Mutating a nanobody against NAD(P)H-hydrate dehydratase

The target is NAD(P)H-hydrate dehydratase from Actinomycetota: MGMRTRLLAPIAPTSHKYLRGRVGIIAGSDKYPGAAVLCVGGARRGGAGYIKFFDTYSFDSNLFSNTPSRATNLVLQRYPDVVALRKFSSTDCDAIVVGSGSPKIRSIPFAPFTVLDSSAMKRASKVSKNSIIIMTPHEGEARELGFDTSDREECARKMAQEFSAYVVLKGAKTIIAARSGLLHVDKNGSSDLSTAGTGDILAGLIGSMLASWQPDSDEQIIEVIAYAVKAHGLAGKLAATQGLPVVATDILDALPKIFLKN

The starting nanobody, numbered sequentially along its chain: EVQLQESGGGLVQAGGSLRLSCAASGRTSSIHRIGWFRQAPGKEREFVAEIKWSGTRTYYADSVKGRFTISRDNAKNTVYLQMNSLKPEDTAVYYCAAQVFFVWDFGYWGQGTQVTVSS

Backbone model:
Amino acid sequence: MGMRTRLLAPIAPTSHKYLRGRVGIIAGSDKYPGAAVLCVGGARRGGAGYIKFFDTYSFDSNLFSNTPSRATNLVLQRYPDVVALRKFSSTDCDAIVVGSGSPKIRSIPFAPFTVLDSSAMKRASKVSKNSIIIMTPHEGEARELGFDTSDREECARKMAQEFSAYVVLKGAKTIIAARSGLLHVDKNGSSDLSTAGTGDILAGLIGSMLASWQPDSDEQIIEVIAYAVKAHGLAGKLAATQGLPVVATDILDALPKIFLKN
Amino acid sequence: EVQLQESGGGLVQAGGSLRLSCAASGRTSSIHRIGWFRQAPGKEREFVAEIKWSGTRTYYADSVKGRFTISRDNAKNTVYLQMNSLKPEDTAVYYCAAQVFFVWDFGYWGQGTQVTVSS
Repeated sequence: MGMRTRLLAPIAPTSHKYLRGRVGIIAGSDKYPGAAVLCVGGARRGGAGYIKFFDTYSFDSNLFSNTPSRATNLVLQRYPDVVALRKFSSTDCDAIVVGSGSPKIRSIPFAPFTVLDSSAMKRASKVSKNSIIIMTPHEGEARELGFDTSDREECARKMAQEFSAYVVLKGAKTIIAARSGLLHVDKNGSSDLSTAGTGDILAGLIGSMLASWQPDSDEQIIEVIAYAVKAHGLAGKLAATQGLPVVATDILDALPKIFLKN
Repeated sequence: EVQLQESGGGLVQAGGSLRLSCAASGRTSSIHRIGWFRQAPGKEREFVAEIKWSGTRTYYADSVKGRFTISRDNAKNTVYLQMNSLKPEDTAVYYCAAQVFFVWDFGYWGQGTQVTVSS
């Protein structure tokens, strides 16, 4: 019980660089470049020591440019310590996040974990069979994919079976389901988390934590995902105590405080 | 609450071998990694090797790579450090330590076992 509610502790001097994991981010577009910034921002809080941002022009069949995309420029302006790449010939990431704002993704490079958010969930068939898929729909997105959301637990289970994936059905109480039928309900969310961009942060956070902890079983994978969902929800609640409506960047600011309180 | 007990230390001649054991008890389901660390007199404690509790990945300090092997006996909740081609520079107190999930540091430590490598 208490182990599932623990938050990340500060890195001790004896920490080894294996704790830094490598997460790759494919998110944003010229139309929605902010999604990239928010997804990377979430990933920066999940413990991965190395964040690769992959320029979306590398995945859009209608674009060719030697110039970085608008999303790449905004990411580097906000987070200059992120490694920006125009293309990759092989994956050395422990997890990849394919976030919102990248609707034209034709292919997804291999990583042991692949997080699919927003329109990227339509590309599940492009993910290697050797990768573990995590899908992060909200109810509207689950309905667009053809699932009945009237029973949210059953919806999440059916999606997990259909896609052979872990499903994070977002809401005030987020449901996490594995294909095996194993299920976790997070009660730390609220309506304050329905603001645009909060899902992008969560997708990045989940990917980074999977890269950092590299779980090996259904139970451990759900524990890592649940930990990220809980931290995101607690960050939203902390942000709400400021007395103003919560916006996505408030979540980013609150996350370090949630981790320090543990 | 994880408890760790080292054993297998002793005196050995240079070029020889020793096998250290780290027996884990308590809430072992919470363990993510077990590491071996060492501390020579007058020096800071240093990382030697580590293994994921699942047994799937290992990591080694450059100074011991190729000579030391870390492994786990799944049935016994025990992690071993096989030390071959020992050098006088390997003389130290060896500690095993556990990292639990969602805590970045190694928060649980054994009492240590002395390894002395004579020339």

All structures and effects on binding here are computed estimates, untested by experiment.

1. The first mutant changes the nanobody's Arg57 to Asn in CDR2. The arginine forms a salt bridge with target Asp94 and a hydrogen bond with target Gln214. With the starting design as the template, the mutation keeps predicted affinity at about baseline. Asn57 makes no lasting contact and the pose shifts, so the arginine's interactions seem dispensable here. The template stays.

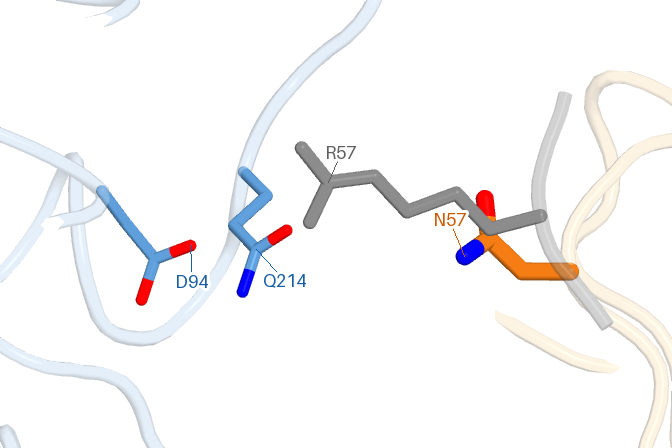
Arg57 to Asn near target Asp94 and Gln214, with the old side chain gray, the new one orange and target residues blue. Here and below, any dashes link polar atoms that lie close in one sampled model; the description keeps to bonds found in a majority of the models.

2. Next come Ser30 to Asp in CDR1 and Tyr59 to Phe in CDR2. Ser30 has no stable contact, while Tyr59 rests on target Tyr18. Introduce both and you get no real shift in predicted binding. Asp30 stays free, and Phe59 packs against target Tyr18 and Leu19, suggesting the hydroxyl matters little. Neither is kept.

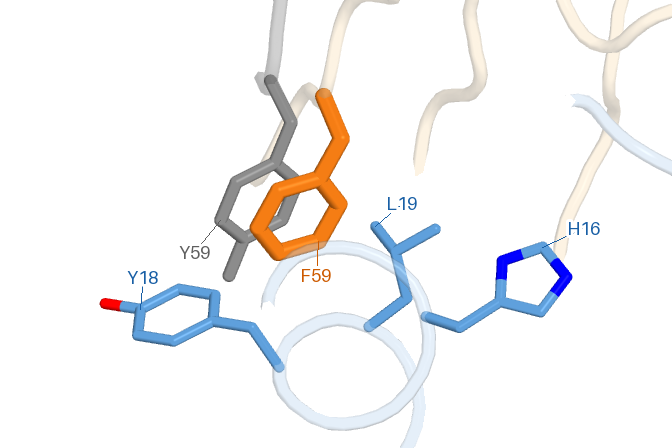
Tyr59 to Phe, with target His16, Tyr18 and Leu19.

3. Trp104 to Leu alters a CDR3 residue lying against target Leu8 through Ile11, Gly47, Ser212 and Trp213. Set against the template, the mutant's predicted affinity comes out behind. It cannot be placed reliably on the target, probably because leucine is too small to replace the broad indole ring. Trp104 stays.

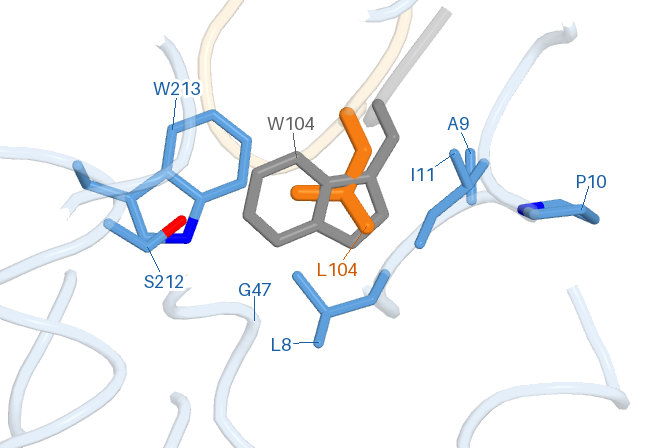
Trp104 to Leu, with target Leu8 through Ile11, Gly47, Ser212 and Trp213.

4. This mutant combines Arg33 to Met, Lys52 to Ile and Arg57 to Phe. Arg33 grazes target Tyr18, Leu19 and Ser212. Lys52 bonds to the backbone of target Gln214 and pairs with target Asp216, while Arg57 holds target Asp94 and Gln214. Should all three be made, recognition is predicted to deteriorate. No dependable pose emerges. Hydrophobic side chains probably suit this polar patch poorly, though no single mutation can be blamed. All are dropped.

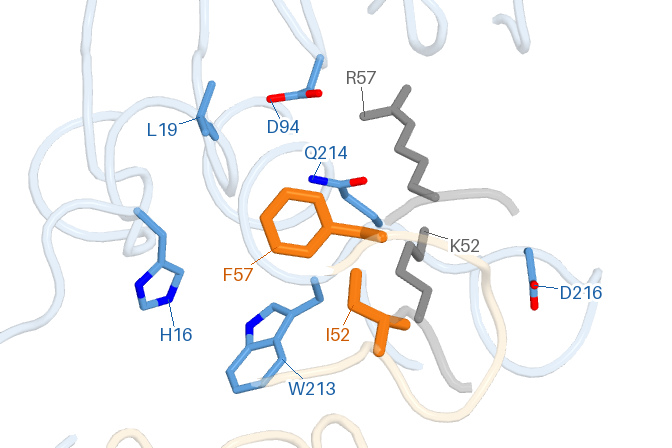
Arg57 to Phe and Lys52 to Ile, with target Asp94, Gln214 and Asp216.

5. Arg57 to Lys, at the contact with target Asp94 and Gln214, comes with Tyr108 to His, at a CDR3 position without a steady partner. When these enter the template, modeled binding is essentially unchanged. Neither new residue holds the target in the shifted pose, so retaining the charge does not guarantee a salt bridge. The template stands.

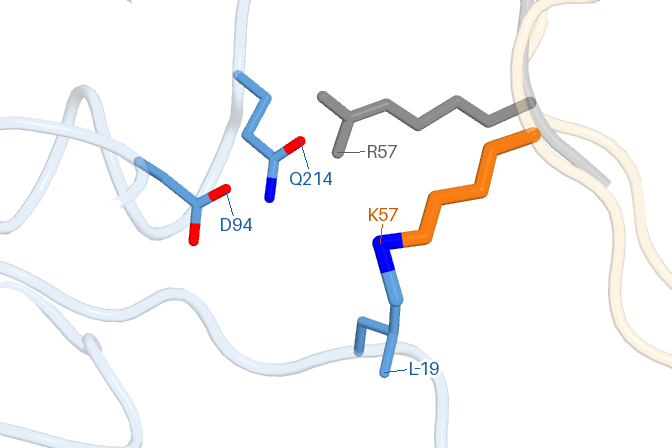
Arg57 to Lys, with target Leu19, Asp94 and Gln214.

6. Phe101 to Trp changes a CDR3 ring that sits on target Trp213 and Gln220. The model estimates that this boosts binding. Trp101 keeps those contacts and adds target Pro215, and as the pose adjusts, nanobody Arg33 and Tyr59 gain hydrogen bonds. The larger ring probably covers this surface more fully. This mutant becomes the template.

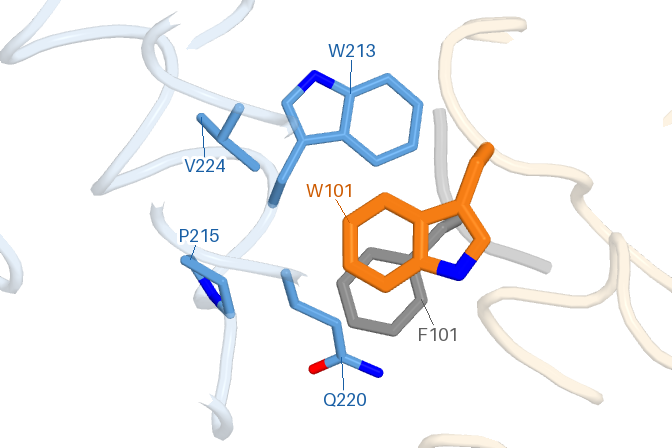
Phe101 to Trp, with target Trp213, Pro215, Gln220 and Val224.

7. Gln99 to Glu affects a CDR3 residue that now leans on target Trp213. Against the new template, it leaves predicted affinity near baseline. Glu99 makes the same contact, plausibly because its shape is nearly identical. Gln99 is retained.

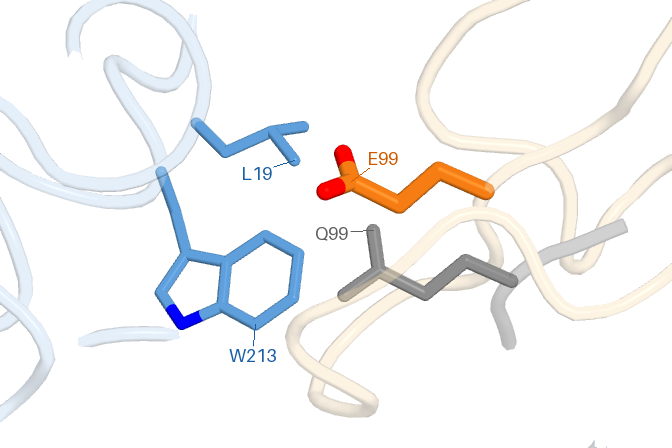
Gln99 to Glu, with target Leu19 and Trp213.

8. Now take His32 to Asn, Arg33 to Phe and Tyr59 to Leu. His32 packs on target Trp213 and bonds to its backbone, Arg33 bonds to the backbone of target Leu19 and Ser212, and Tyr59 contacts target Leu19 and Gln214. Introduce these and predicted binding improves. Asn32 preserves the backbone bond, Phe33 meets target Arg20, and Leu59 meets target Leu19 and Arg20. Nanobody Glu50 gains a salt bridge to that arginine, while Lys52 loses its bridge to target Asp216. Removing a positive charge may help accommodate target Arg20, but credit cannot be divided. All three join the template.

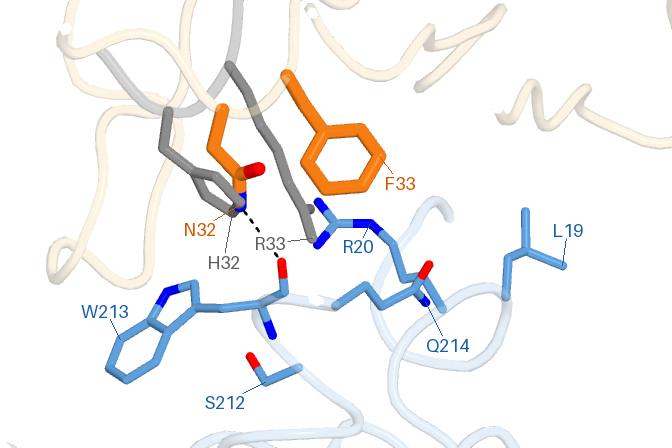
Arg33 to Phe and His32 to Asn, with target Leu19, Arg20, Ser212 and Trp213.

9. This mutant carries Thr56 to Glu, Arg57 to Tyr and Phe102 to Ile. Thr56 brushes target Asp216, Arg57 bonds to target Gln214, and CDR3's Phe102 lies against target Trp213, Glu223, Val224 and Tyr227. Its predicted affinity comes out far behind the template's. Glu56 finds no partner, Tyr57 merely packs on target Arg20 and Gln214, and Ile102 retains only target Glu223 and Tyr227. Lost aromatic packing and an acid near target Asp216 could both contribute. None is kept.

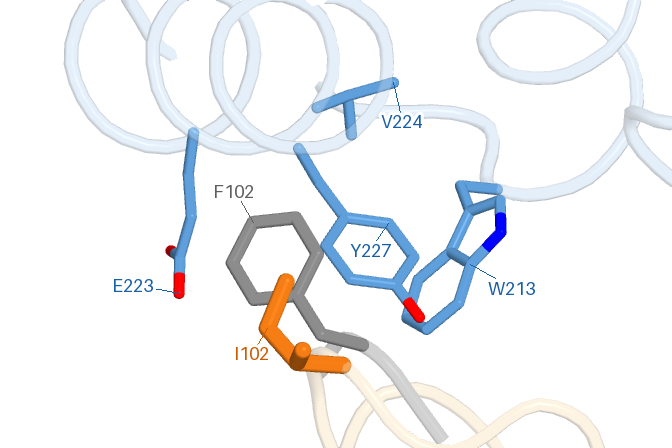
Phe102 to Ile, with target Trp213, Glu223, Val224 and Tyr227.

10. Thr56 to Ser and Arg57 to Lys revisit the residues facing target Asp216 and Gln214, respectively. Should both be made, recognition is expected to improve. Ser56 hydrogen bonds to target Asp216, and Lys57 keeps target Gln214 while forming a salt bridge with target Asp94. Since lysine brought no gain in mutant 5, the serine or the altered template may be what lets it engage. Both are carried forward.

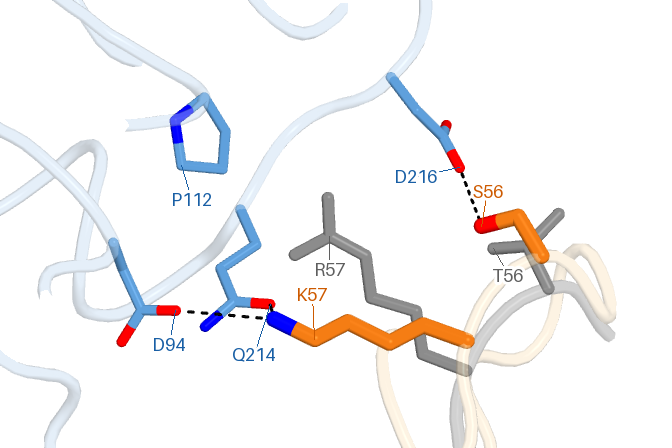
Arg57 to Lys and Thr56 to Ser, with target Asp94, Gln214 and Asp216.

11. Here the mutations are Ser54 to Asn, Phe102 to Glu and Asp105 to Phe. Ser54 bonds to target Asp216, Phe102 sits on the helical patch around target Trp213, and Asp105 skims target Ala12. When they are introduced, modeled binding is greatly weakened. Asn54 keeps its bond, but Glu102 leaves the patch for target Met3 and Arg6, and Phe105 meets target Ile11, Lys17 and Leu19. A carboxylate likely fits poorly on a largely nonpolar patch bordered by target Glu223, though its effect is not isolated. The template stays.

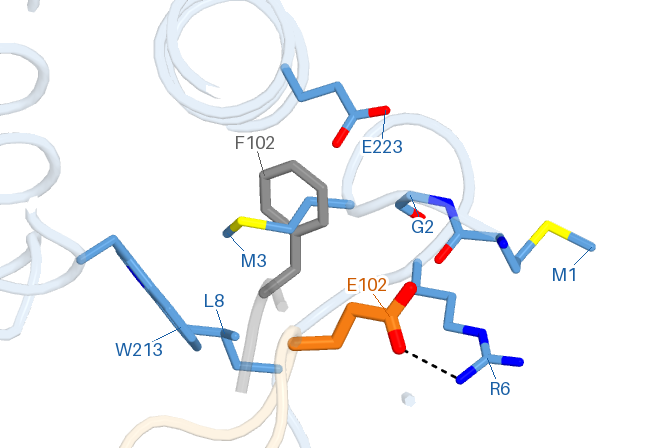
Phe102 to Glu, with target Met3, Arg6, Trp213 and Glu223.

12. Leu59 to Gln is paired with Phe106 to Met. Leu59 now lacks a steady contact, while Phe106 in CDR3 packs on target His16. The model estimates sharply diminished binding. Gln59 remains free, Met106 only grazes target Ile11, and nanobody Ser56 and Val103 lose hydrogen bonds. Losing the ring against the histidine is a plausible but unproven cause. Both are discarded.

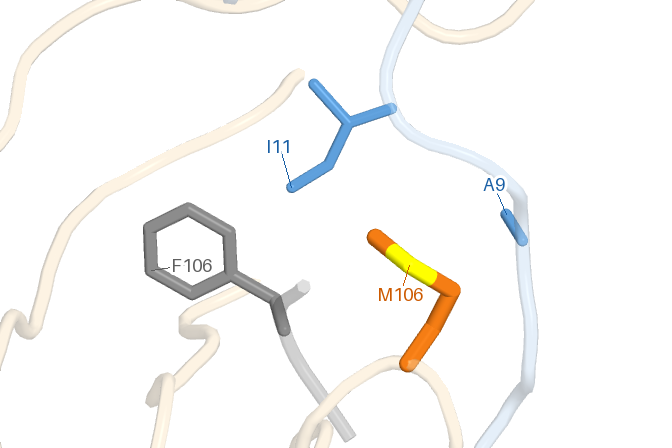
Phe106 to Met, with the old binder overlaid on the new pose and target Ala9 and Ile11 drawn.

13. Gln99 to Ile changes a residue now only lightly touching target Trp213. With the template as baseline, it lowers predicted affinity steeply. Ile99 brushes target Arg20 and the pose shifts, but the contacts do not explain so large a loss. Since glutamate was tolerated earlier, the loop may need an unbranched or polar residue here. Gln99 stays.

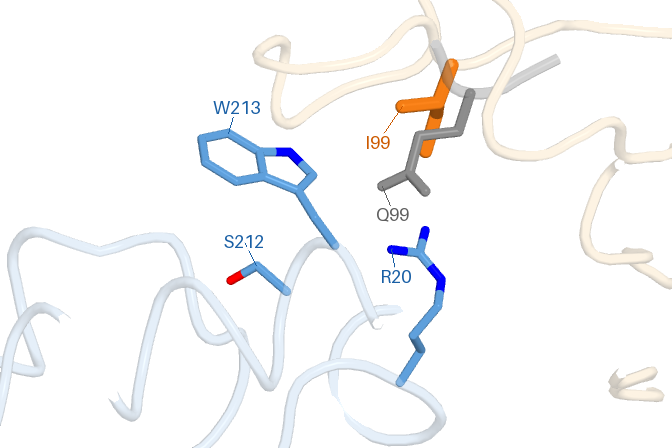
Gln99 to Ile, with target Arg20, Ser212 and Trp213.

14. Consider Lys52 to Leu, Gly55 to Ser and Gln99 to Leu. Lys52 bonds to the backbone of target Trp213 and Gln214 and rests on target Asp216, Gly55 has no stable partner, and Gln99 skims target Trp213. Introduce them and you get a large decline in predicted binding. The modeled pose is uncertain. Leucine cannot supply the lysine's hydrogen bonds, but a hydrophobic residue at 99 was already costly alone. None is adopted.

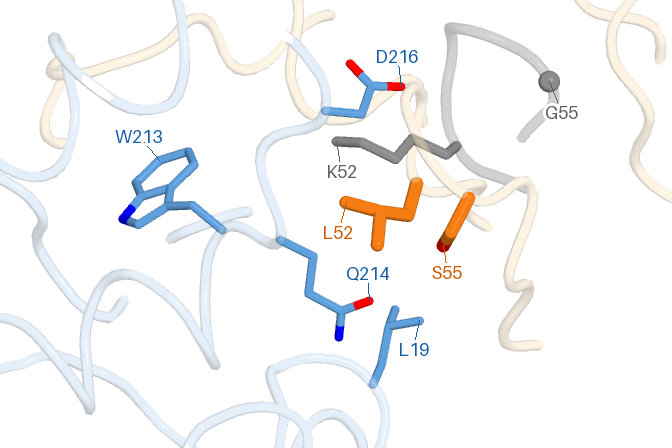
Lys52 to Leu and Gly55 to Ser, with target Trp213, Gln214 and Asp216.

15. Asn32 to His and Trp101 to Phe restore starting residues, alongside Asp105 to Gly. Asn32 bonds to the backbone of target Trp213, Trp101 covers target Trp213, Pro215, Gln220 and Val224, and Asp105 grazes target Ala12. Predicted affinity falls far behind the template's. His32 keeps the bond, Phe101 loses target Pro215 and Val224, and Gly105 brushes target His16. The smaller ring probably contributes, in keeping with mutant 6, and glycine may loosen CDR3. The template stands.

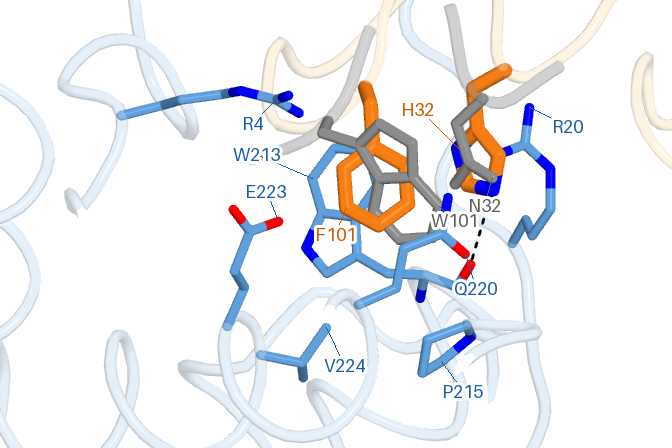
Trp101 to Phe and Asn32 to His, with target Trp213, Pro215, Gln220 and Val224.

16. Gly107 to Asn alters a CDR3 position with no lasting target contact. Should it be made, recognition is predicted to continue much as before. Asn107 just reaches target Arg6, probably too lightly to matter. It is not kept.

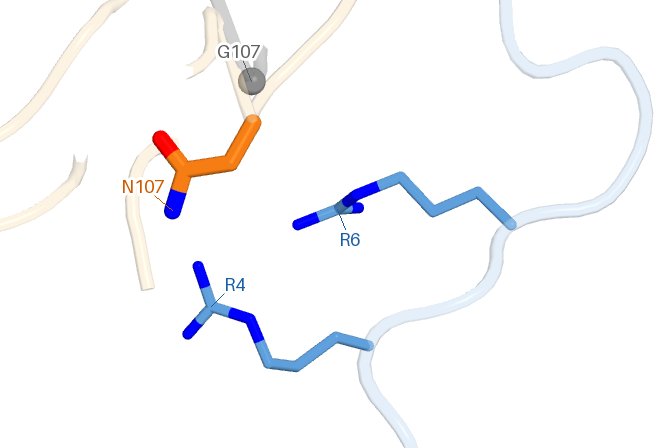
Gly107 to Asn, with target Arg4 and Arg6.

The best design is mutant 10, carrying His32 to Asn, Arg33 to Phe, Thr56 to Ser, Arg57 to Lys, Tyr59 to Leu and Phe101 to Trp. Its interface is modeled with confidence, and it is predicted to bind far better than the starting nanobody.

Its sequence is: EVQLQESGGGLVQAGGSLRLSCAASGRTSSINFIGWFRQAPGKEREFVAEIKWSGSKTLYADSVKGRFTISRDNAKNTVYLQMNSLKPEDTAVYYCAAQVWFVWDFGYWGQGTQVTVSS

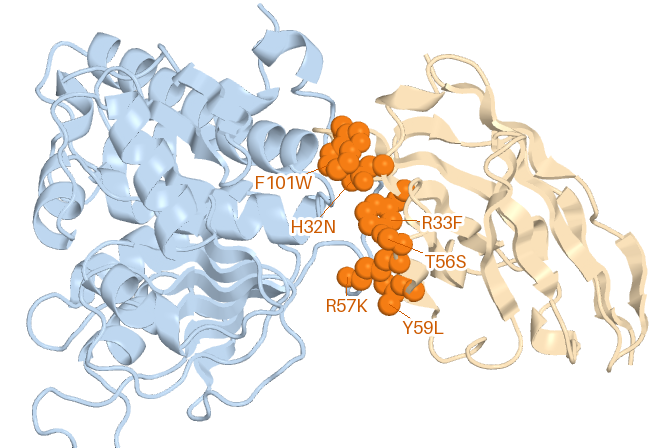
The final complex, with the target pale blue, the nanobody pale orange and side chains that differ from the start as orange spheres.

The predictions favor large CDR3 aromatics around target Trp213. Nanobody Trp101 extends to target Pro215, Gln220 and Val224, Phe102 to target Glu223, Val224 and Tyr227, and Trp104 to target Gly46, Gly47, Met209 and Phe259. Nanobody Phe106 joins framework Phe37 and Phe47 against target His16.

On the polar side, they favor hydrogen-bond donors. Nanobody Asn32 and Lys52, with the backbone of Val103, engage target Trp213, and Lys52 also holds the backbone of target Gln214. Small hydroxyls at nanobody positions 54 and 56 suit target Asp216, while Lys57 reaches target Asp94 and Gln214, though its benefit depends on context.

The predictions argue against shrinking the nanobody's rings at 101 and 104 or making position 99 hydrophobic. Less certainly, since these mutations came only in groups, they disfavor losing the rings at 102 and 106, a hydrophobic residue at 52, an acid at 56 and an aromatic at 57.